# Shaping a nanobody against Yarrowia YALI0B11308p

The target, YALI0B11308p from Yarrowia, or possibly one domain of it: MAQTLTSIKDFLATCSRDDVESVTVKYSANDTKFKIRCPRMLYTLTVDDRTKADKIVQSLPSSIKIIKIGK

The starting binder, a 122-residue nanobody: QVQLQESGGGLVQAGGSLRLSCAASGRTSNLISEGWFRQAPGKEREFVAAVEVILETKYNADSVKGRFTISRDNAKNTVSLQMNSLKPEDTAVYYCAAEVFSSSVSTFETYWGQGTQVTVSS

Folding the sequences together gives this model.
Amino acid sequence: MAQTLTSIKDFLATCSRDDVESVTVKYSANDTKFKIRCPRMLYTLTVDDRTKADKIVQSLPSSIKIIKIGK
Amino acid sequence: QVQLQESGGGLVQAGGSLRLSCAASGRTSNLISEGWFRQAPGKEREFVAAVEVILETKYNADSVKGRFTISRDNAKNTVSLQMNSLKPEDTAVYYCAAEVFSSSVSTFETYWGQGTQVTVSS
């Protein structure tokens, strides 16, 4: 199952769930995608500005496994 | 940990304009959103407008859409609300609100200002 997120609050709240396995940050030419992996769900936030993406990375919960791709 | 100070309230005639400002101070690096709520006598506090700090997305309640404009000055950590075409039903105490997220404990917290009175006379 997959779901698109569009707000920072929804993204950070989802990152704070007890069942989050990892967050993948995929850097591409035109955007950066943040994918939150849960056992049955994948949540995706898409950000089109690298500076904004870097600020979001700094806000991630400190306990989460972070996987970066394409950096 | 965040302190909010509103300014710009007052008395104005219907059809007039006011600009509210809210300065945030303290531990502001954790801010995720800033905005405005209002409370009229005998009514529940209601959302007016907000802006996300990182994504800069703006939100307005339907009742003020087209009349109120929210903006944020990142250098000063100040959020402003330009209120045009004011109506008597806009009369309320307006509260600045800021939401923070703590990455170390994964929690949200909301901070409120003291409120500023806006009175719109006919």

The site spanned two helical stretches of the target, I8 to S16 and K52 to S59, along with strand residue V47 and the loop residues T6, S7 and L60 to S62. Below, target residues are labelled as such, and all others belong to the nanobody, numbered sequentially rather than by an antibody scheme. Every structure and outcome was computed, with no experiment to confirm it. Each variant was built on the baseline, the best design up to that point.

## The CDR2 and CDR3 loops

The first variant combined I54Y and L55W in CDR2. I54 had rested against target K52, K55 and I56, while L55 touched target I8 and V47 and hydrogen-bonded through its backbone to target K52. Computed binding was far weaker, and no reliable binding position emerged. The two aromatic rings may have been too bulky.

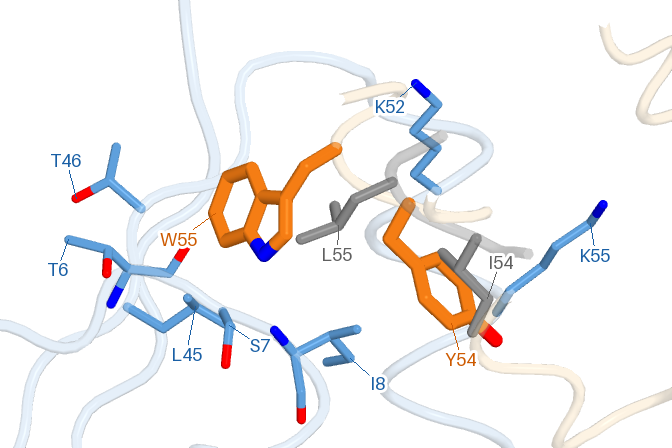
I54Y and L55W near target I8, K52 and K55, with old side chains gray, new ones orange and target residues blue. Dashes in these pictures mark polar contacts in a single prediction; the text goes by what most predictions agree on, which may be fewer bonds.

F101W, S103R and S106A changed CDR3. F101 had touched target L12 and P61, S103 shared a backbone hydrogen bond with target S62, and S106 met target S16. Predicted affinity came out ahead, making this the baseline. New hydrogen bonds linked W101 to the backbone of target S59, R103 to that of target Q58 and L60, and the A106 backbone to target S16. Extra packing, including A106 on target P61, may also have helped, though no single mutation could be credited.

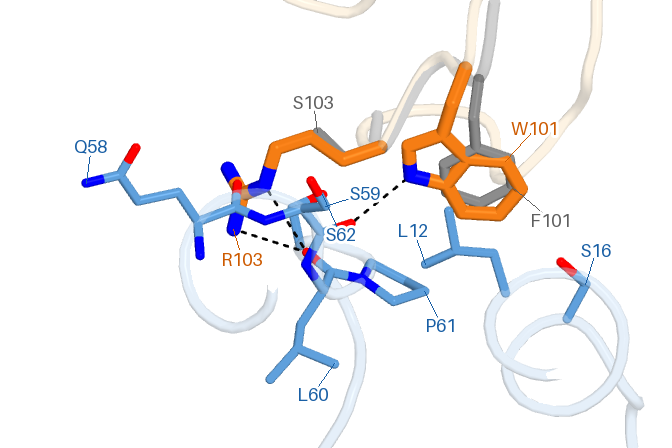
F101W and S103R beside target L12 and Q58 to S62.

Next came E56L, S104G and A106V. E56 had formed a salt bridge with target K52, S104 grazed target S62, and A106 sat against target S16 and P61. The trio sharply lowered modelled affinity. L56 found no lasting partner, and V106 kept its packing but lost the hydrogen bond to target S16. Either loss could have mattered.

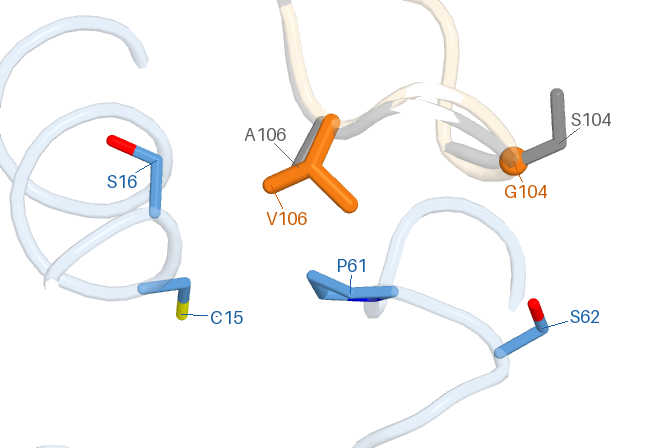
A106V and S104G near target S16, P61 and S62.

E56D shortened the salt-bridging side chain, and F108A removed a ring lying across target K9, L12 and A13. This binder was predicted to grip far less firmly. It could not be placed with confidence, perhaps because alanine left that helix face uncovered or aspartate fell short of target K52.

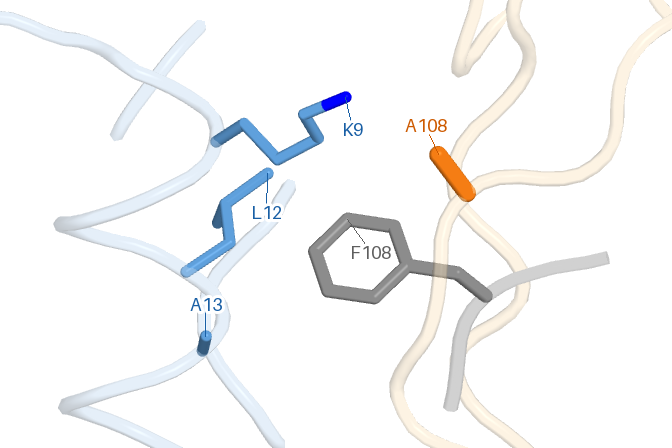
F108A opposite target K9, L12 and A13.

I54T and F108Y introduced hydroxyl groups where I54 had touched target I8, K52, K55 and I56, and F108 target K9, L12 and A13. The computed verdict was a loss. The nanobody docked differently, with T54 on target A13 and R17, and Y108 by target D19, P39 and R40. Added polarity may have made the original hydrophobic contacts less favorable.

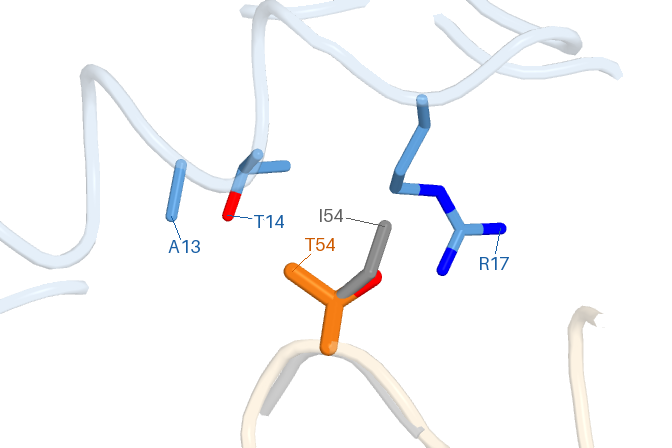
I54T near target A13, T14 and R17, with the old binder laid onto the new pose.

## Around target S7 and I8

E52L, L55Y and Y59H came together. E52 had packed against target S7 and I8 and hydrogen-bonded to the latter's backbone, L55 touched target S7, I8 and V47, and Y59 brushed target S7. The variant was expected to bind far less avidly than the baseline, and gave no dependable complex. One possible cause was that leucine's side chain cannot make glutamate's hydrogen bond.

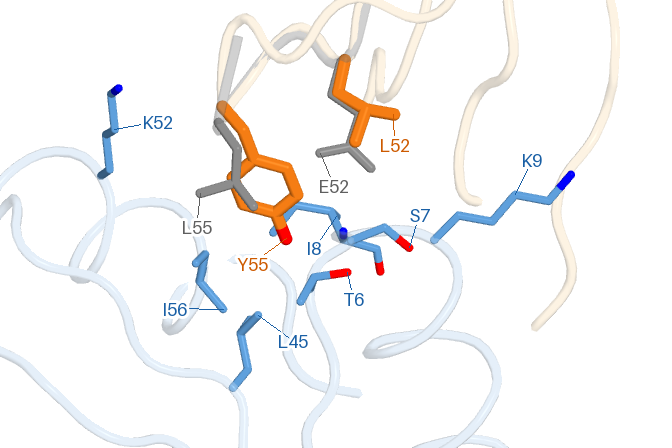
E52L and L55Y near target S7, I8 and K52, with the variant laid onto the baseline pose.

E52K and L55F reversed the charge beside target S7 and I8 and enlarged the leucine that reached target V47. The calculation gave much weaker binding, with the docking unresolved. Lysine cannot accept a hydrogen bond from a backbone amide, and nearby target K9 may have repelled it.

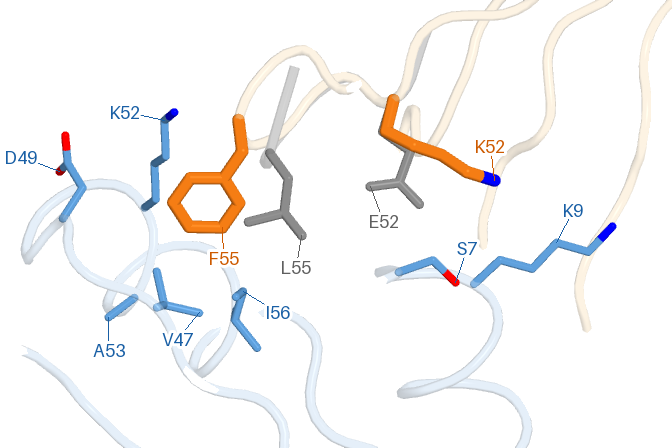
E52K and L55F near target S7, K9 and V47, with the variant laid onto the baseline pose.

L55I moved a branch in the side chain touching target S7, I8 and V47, while Y59V replaced a ring skimming target S7. Modelled affinity came out behind. I55 retained only target I8, and V59 made no consistent contact. I54 also lost packing and E56 its salt bridge, suggesting that the changes in shape unsettled neighboring residues.

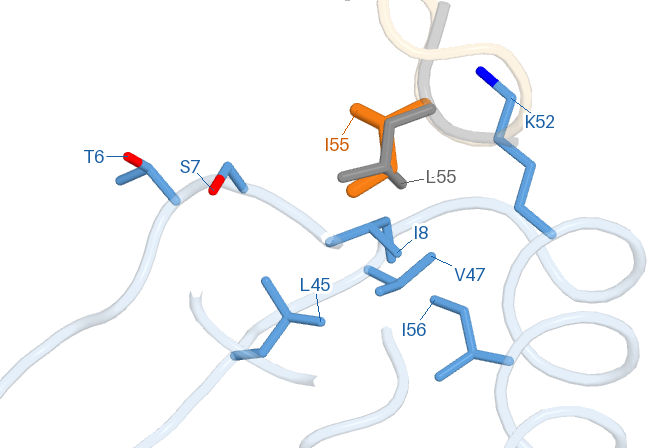
L55I among target S7, I8, V47 and I56.

E52Y, I54V and Y59P altered the glutamate bonded to target I8, the isoleucine on the target's K52 to I56 stretch, and the tyrosine near target S7. They greatly lowered predicted affinity. With no trustworthy structure, a missing hydrogen bond, reduced packing and proline's backbone constraint all remained possible causes.

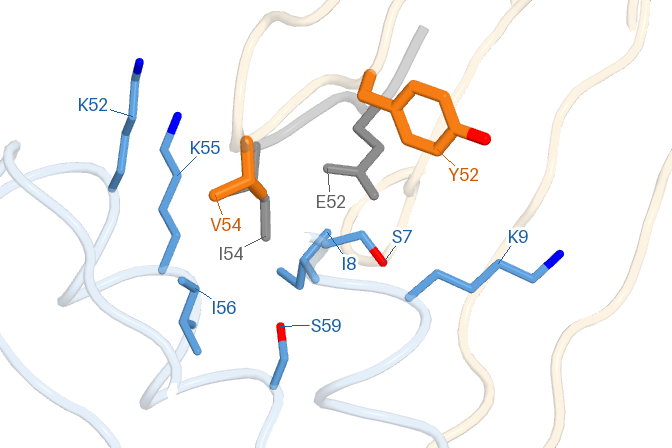
E52Y and I54V near target S7, I8, K55 and I56.

E52Q, L55G and R103Y spanned both loops. E52 and L55 had shared target S7 and I8, while R103 bonded to the backbone of target Q58, L60 and S62. The modelled grip was far less firm, and no clear arrangement emerged. Glycine offers no side chain to pack and tyrosine lacks arginine's array of hydrogen-bond donors, so glutamine was not necessarily responsible.

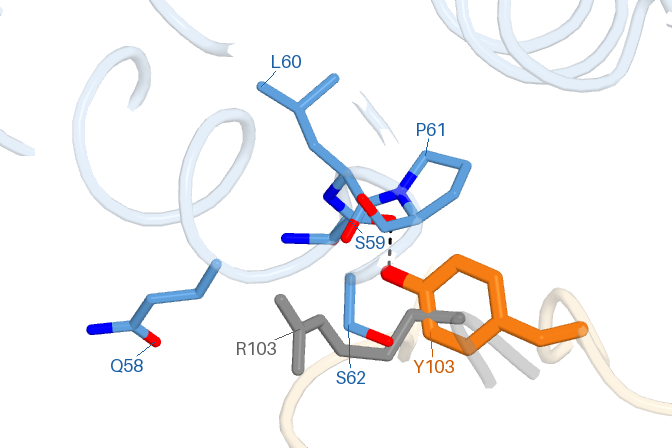
R103Y alongside target Q58 to S62.

## The CDR3 tip and target S62

L31I changed a CDR1 residue with no regular target contact, and S104V one that only grazed target S62. The predicted verdict was a gain, and both joined the baseline. The new side chains stayed just as peripheral, while I32 and I54 lost contact with target I8. The contacts did not explain the improvement.

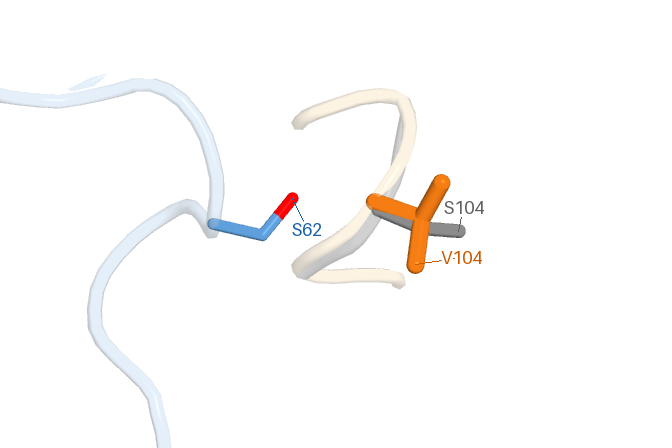
S104V next to target S62.

R103N and V104P replaced the arginine bonded to target Q58, L60 and S62 and the valine at the edge of target S62. This variant was expected to bind much less avidly. N103 kept only the bond to target Q58, and P104 remained marginal. Asparagine probably lacked the reach, and proline may have distorted the loop.

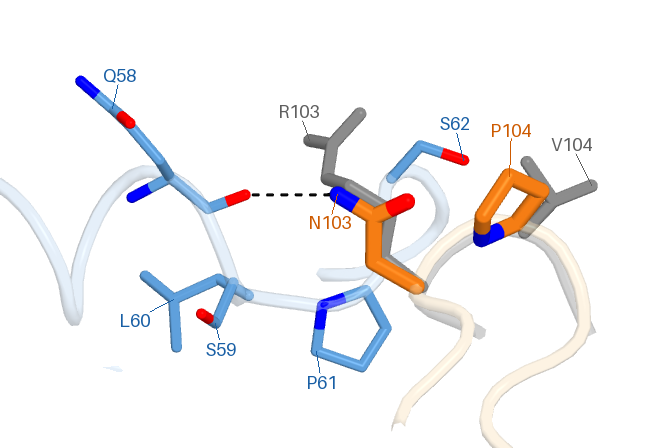
R103N and V104P beside target Q58, L60 and S62.

W101F, V104L and V105R followed. W101 had touched target L12 and P61 and bonded to target S59, V104 brushed target S62, and V105 had no stable partner. Computed binding was essentially unaltered, so the baseline stayed. F101 kept the packing without the hydrogen bond, L104 and R105 remained peripheral, and R103 gained contact with target S59. Tryptophan's bond therefore seemed dispensable in this combination.

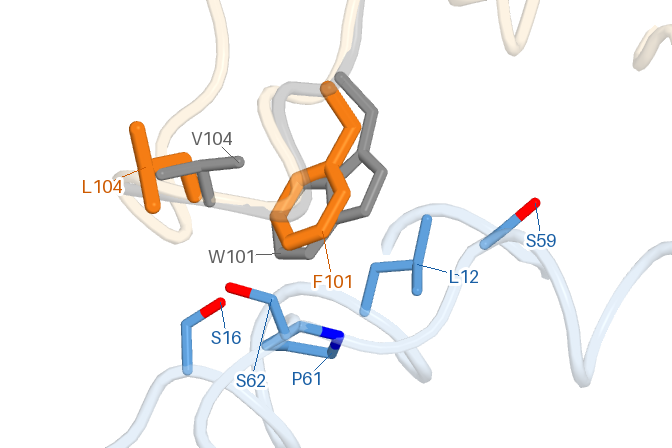
W101F and V104L near target L12, S59, P61 and S62.

## Along the target helix from I8 to A13

E52T and I54V shortened two side chains, one bonded to target I8 and the other packed against target K52, K55 and I56. Predicted affinity fell far behind, and the binding position was uncertain. Threonine can form hydrogen bonds but may have been too short here, and valine offered less surface.

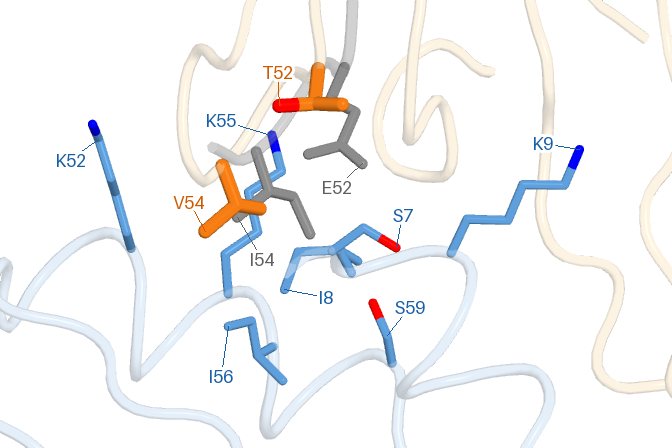
E52T and I54V near target S7, I8, K52 and I56.

E52W and E99Q removed two negative charges, one beside target S7 and I8 and one in a salt bridge with target K9. Together they steeply lowered computed affinity, leaving no credible complex. A bulky ring displacing the E52 hydrogen bond was a plausible cause, though neither mutation was tested alone.

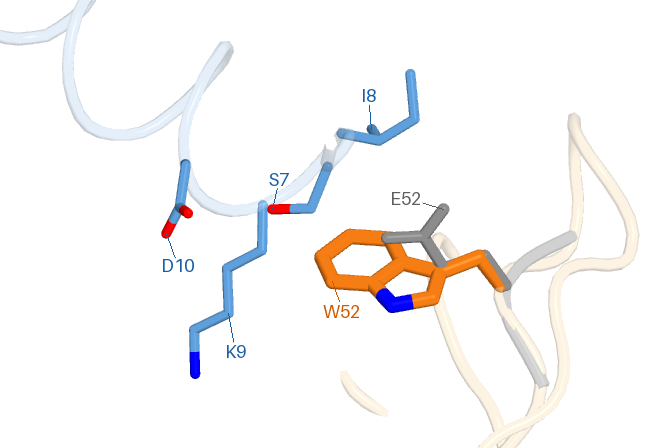
E52W near target S7 to D10, with the variant laid onto the baseline pose.

I54P, L55F and F108W changed three hydrophobic residues. I54 had lain on target K52, K55 and I56, L55 on target I8 and V47, and F108 on target K9, L12 and A13. The predicted grip was much less firm, with no settled placement. Proline may have bent CDR2, or the larger rings may have crowded the interface.

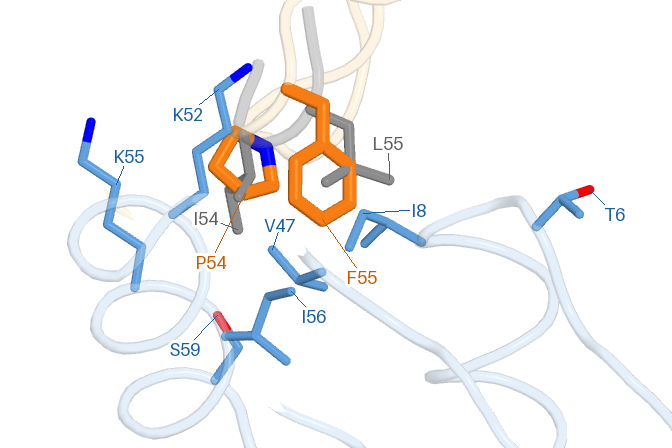
I54P and L55F near target I8, V47 and K55, with the variant laid onto the baseline pose.

L55F and F108L exchanged the residue types facing target I8 and V47 and target K9, L12 and A13. The modelled verdict was a heavy loss. F55 reached further, adding target S7, L45 and I56, but L108 held only target K9. The E52 hydrogen bond and E56 salt bridge also vanished, suggesting that fitting the ring came at its neighbors' expense.

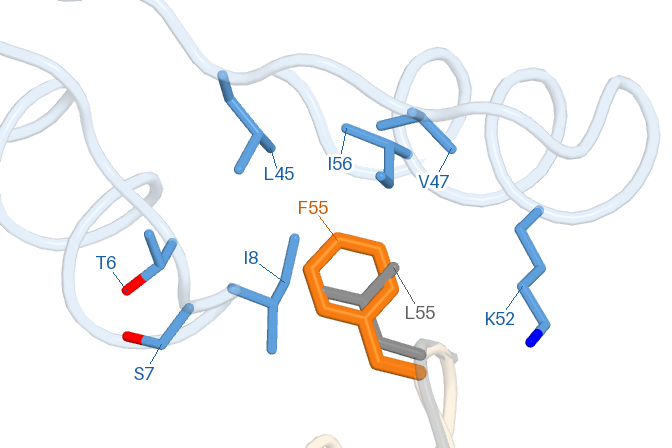
L55F among target I8, L45, V47 and I56.

E99I replaced the glutamate that packed and formed a salt bridge with target K9, while V100T changed a residue without sustained target contact. The variant was predicted to bind more avidly and became the baseline. I99 still packed against target K9, and T100 stayed uninvolved. Contact with lysine's hydrocarbon stem may have been enough, although T100 could have helped indirectly.

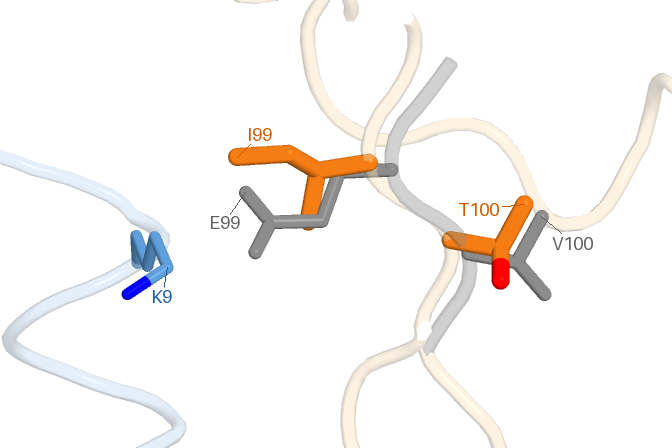
E99I and V100T near target K9.

## The whole interface

The best design carried L31I, E99I, V100T, F101W, S103R, S104V and S106A. Its predicted binding was far better than the start's, with a confidently modelled interface.

Its sequence: QVQLQESGGGLVQAGGSLRLSCAASGRTSNIISEGWFRQAPGKEREFVAAVEVILETKYNADSVKGRFTISRDNAKNTVSLQMNSLKPEDTAVYYCAAITWSRVVATFETYWGQGTQVTVSS

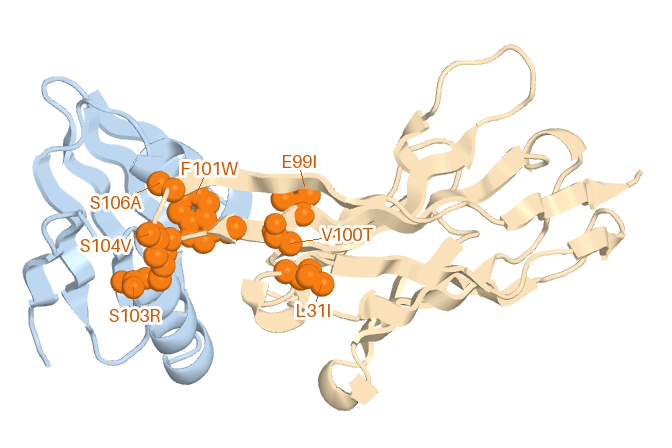
The final complex, with the target pale blue, the binder pale orange and side chains that differ from the start as orange spheres.

In CDR2, the predictions favored the original residues: E52 bonding to the backbone of target I8, aliphatic I54 and L55 against target I56, I8 and V47, and acidic E56 pairing with target K52. Every variant that altered any of these fared worse, though mutations always came in groups.

In CDR3, they favored an aromatic ring at 101 over target L12 and P61, arginine at 103 reaching the target backbone, small alanine at 106, and phenylalanine at 108 across target K9, L12 and A13. Position 99 could meet target K9 with a hydrophobic side chain and no charge. The changes to avoid, on this evidence, were aromatic rings at 52, 54 or 55, shorter side chains at 103 or 108, and prolines in the contacting loops.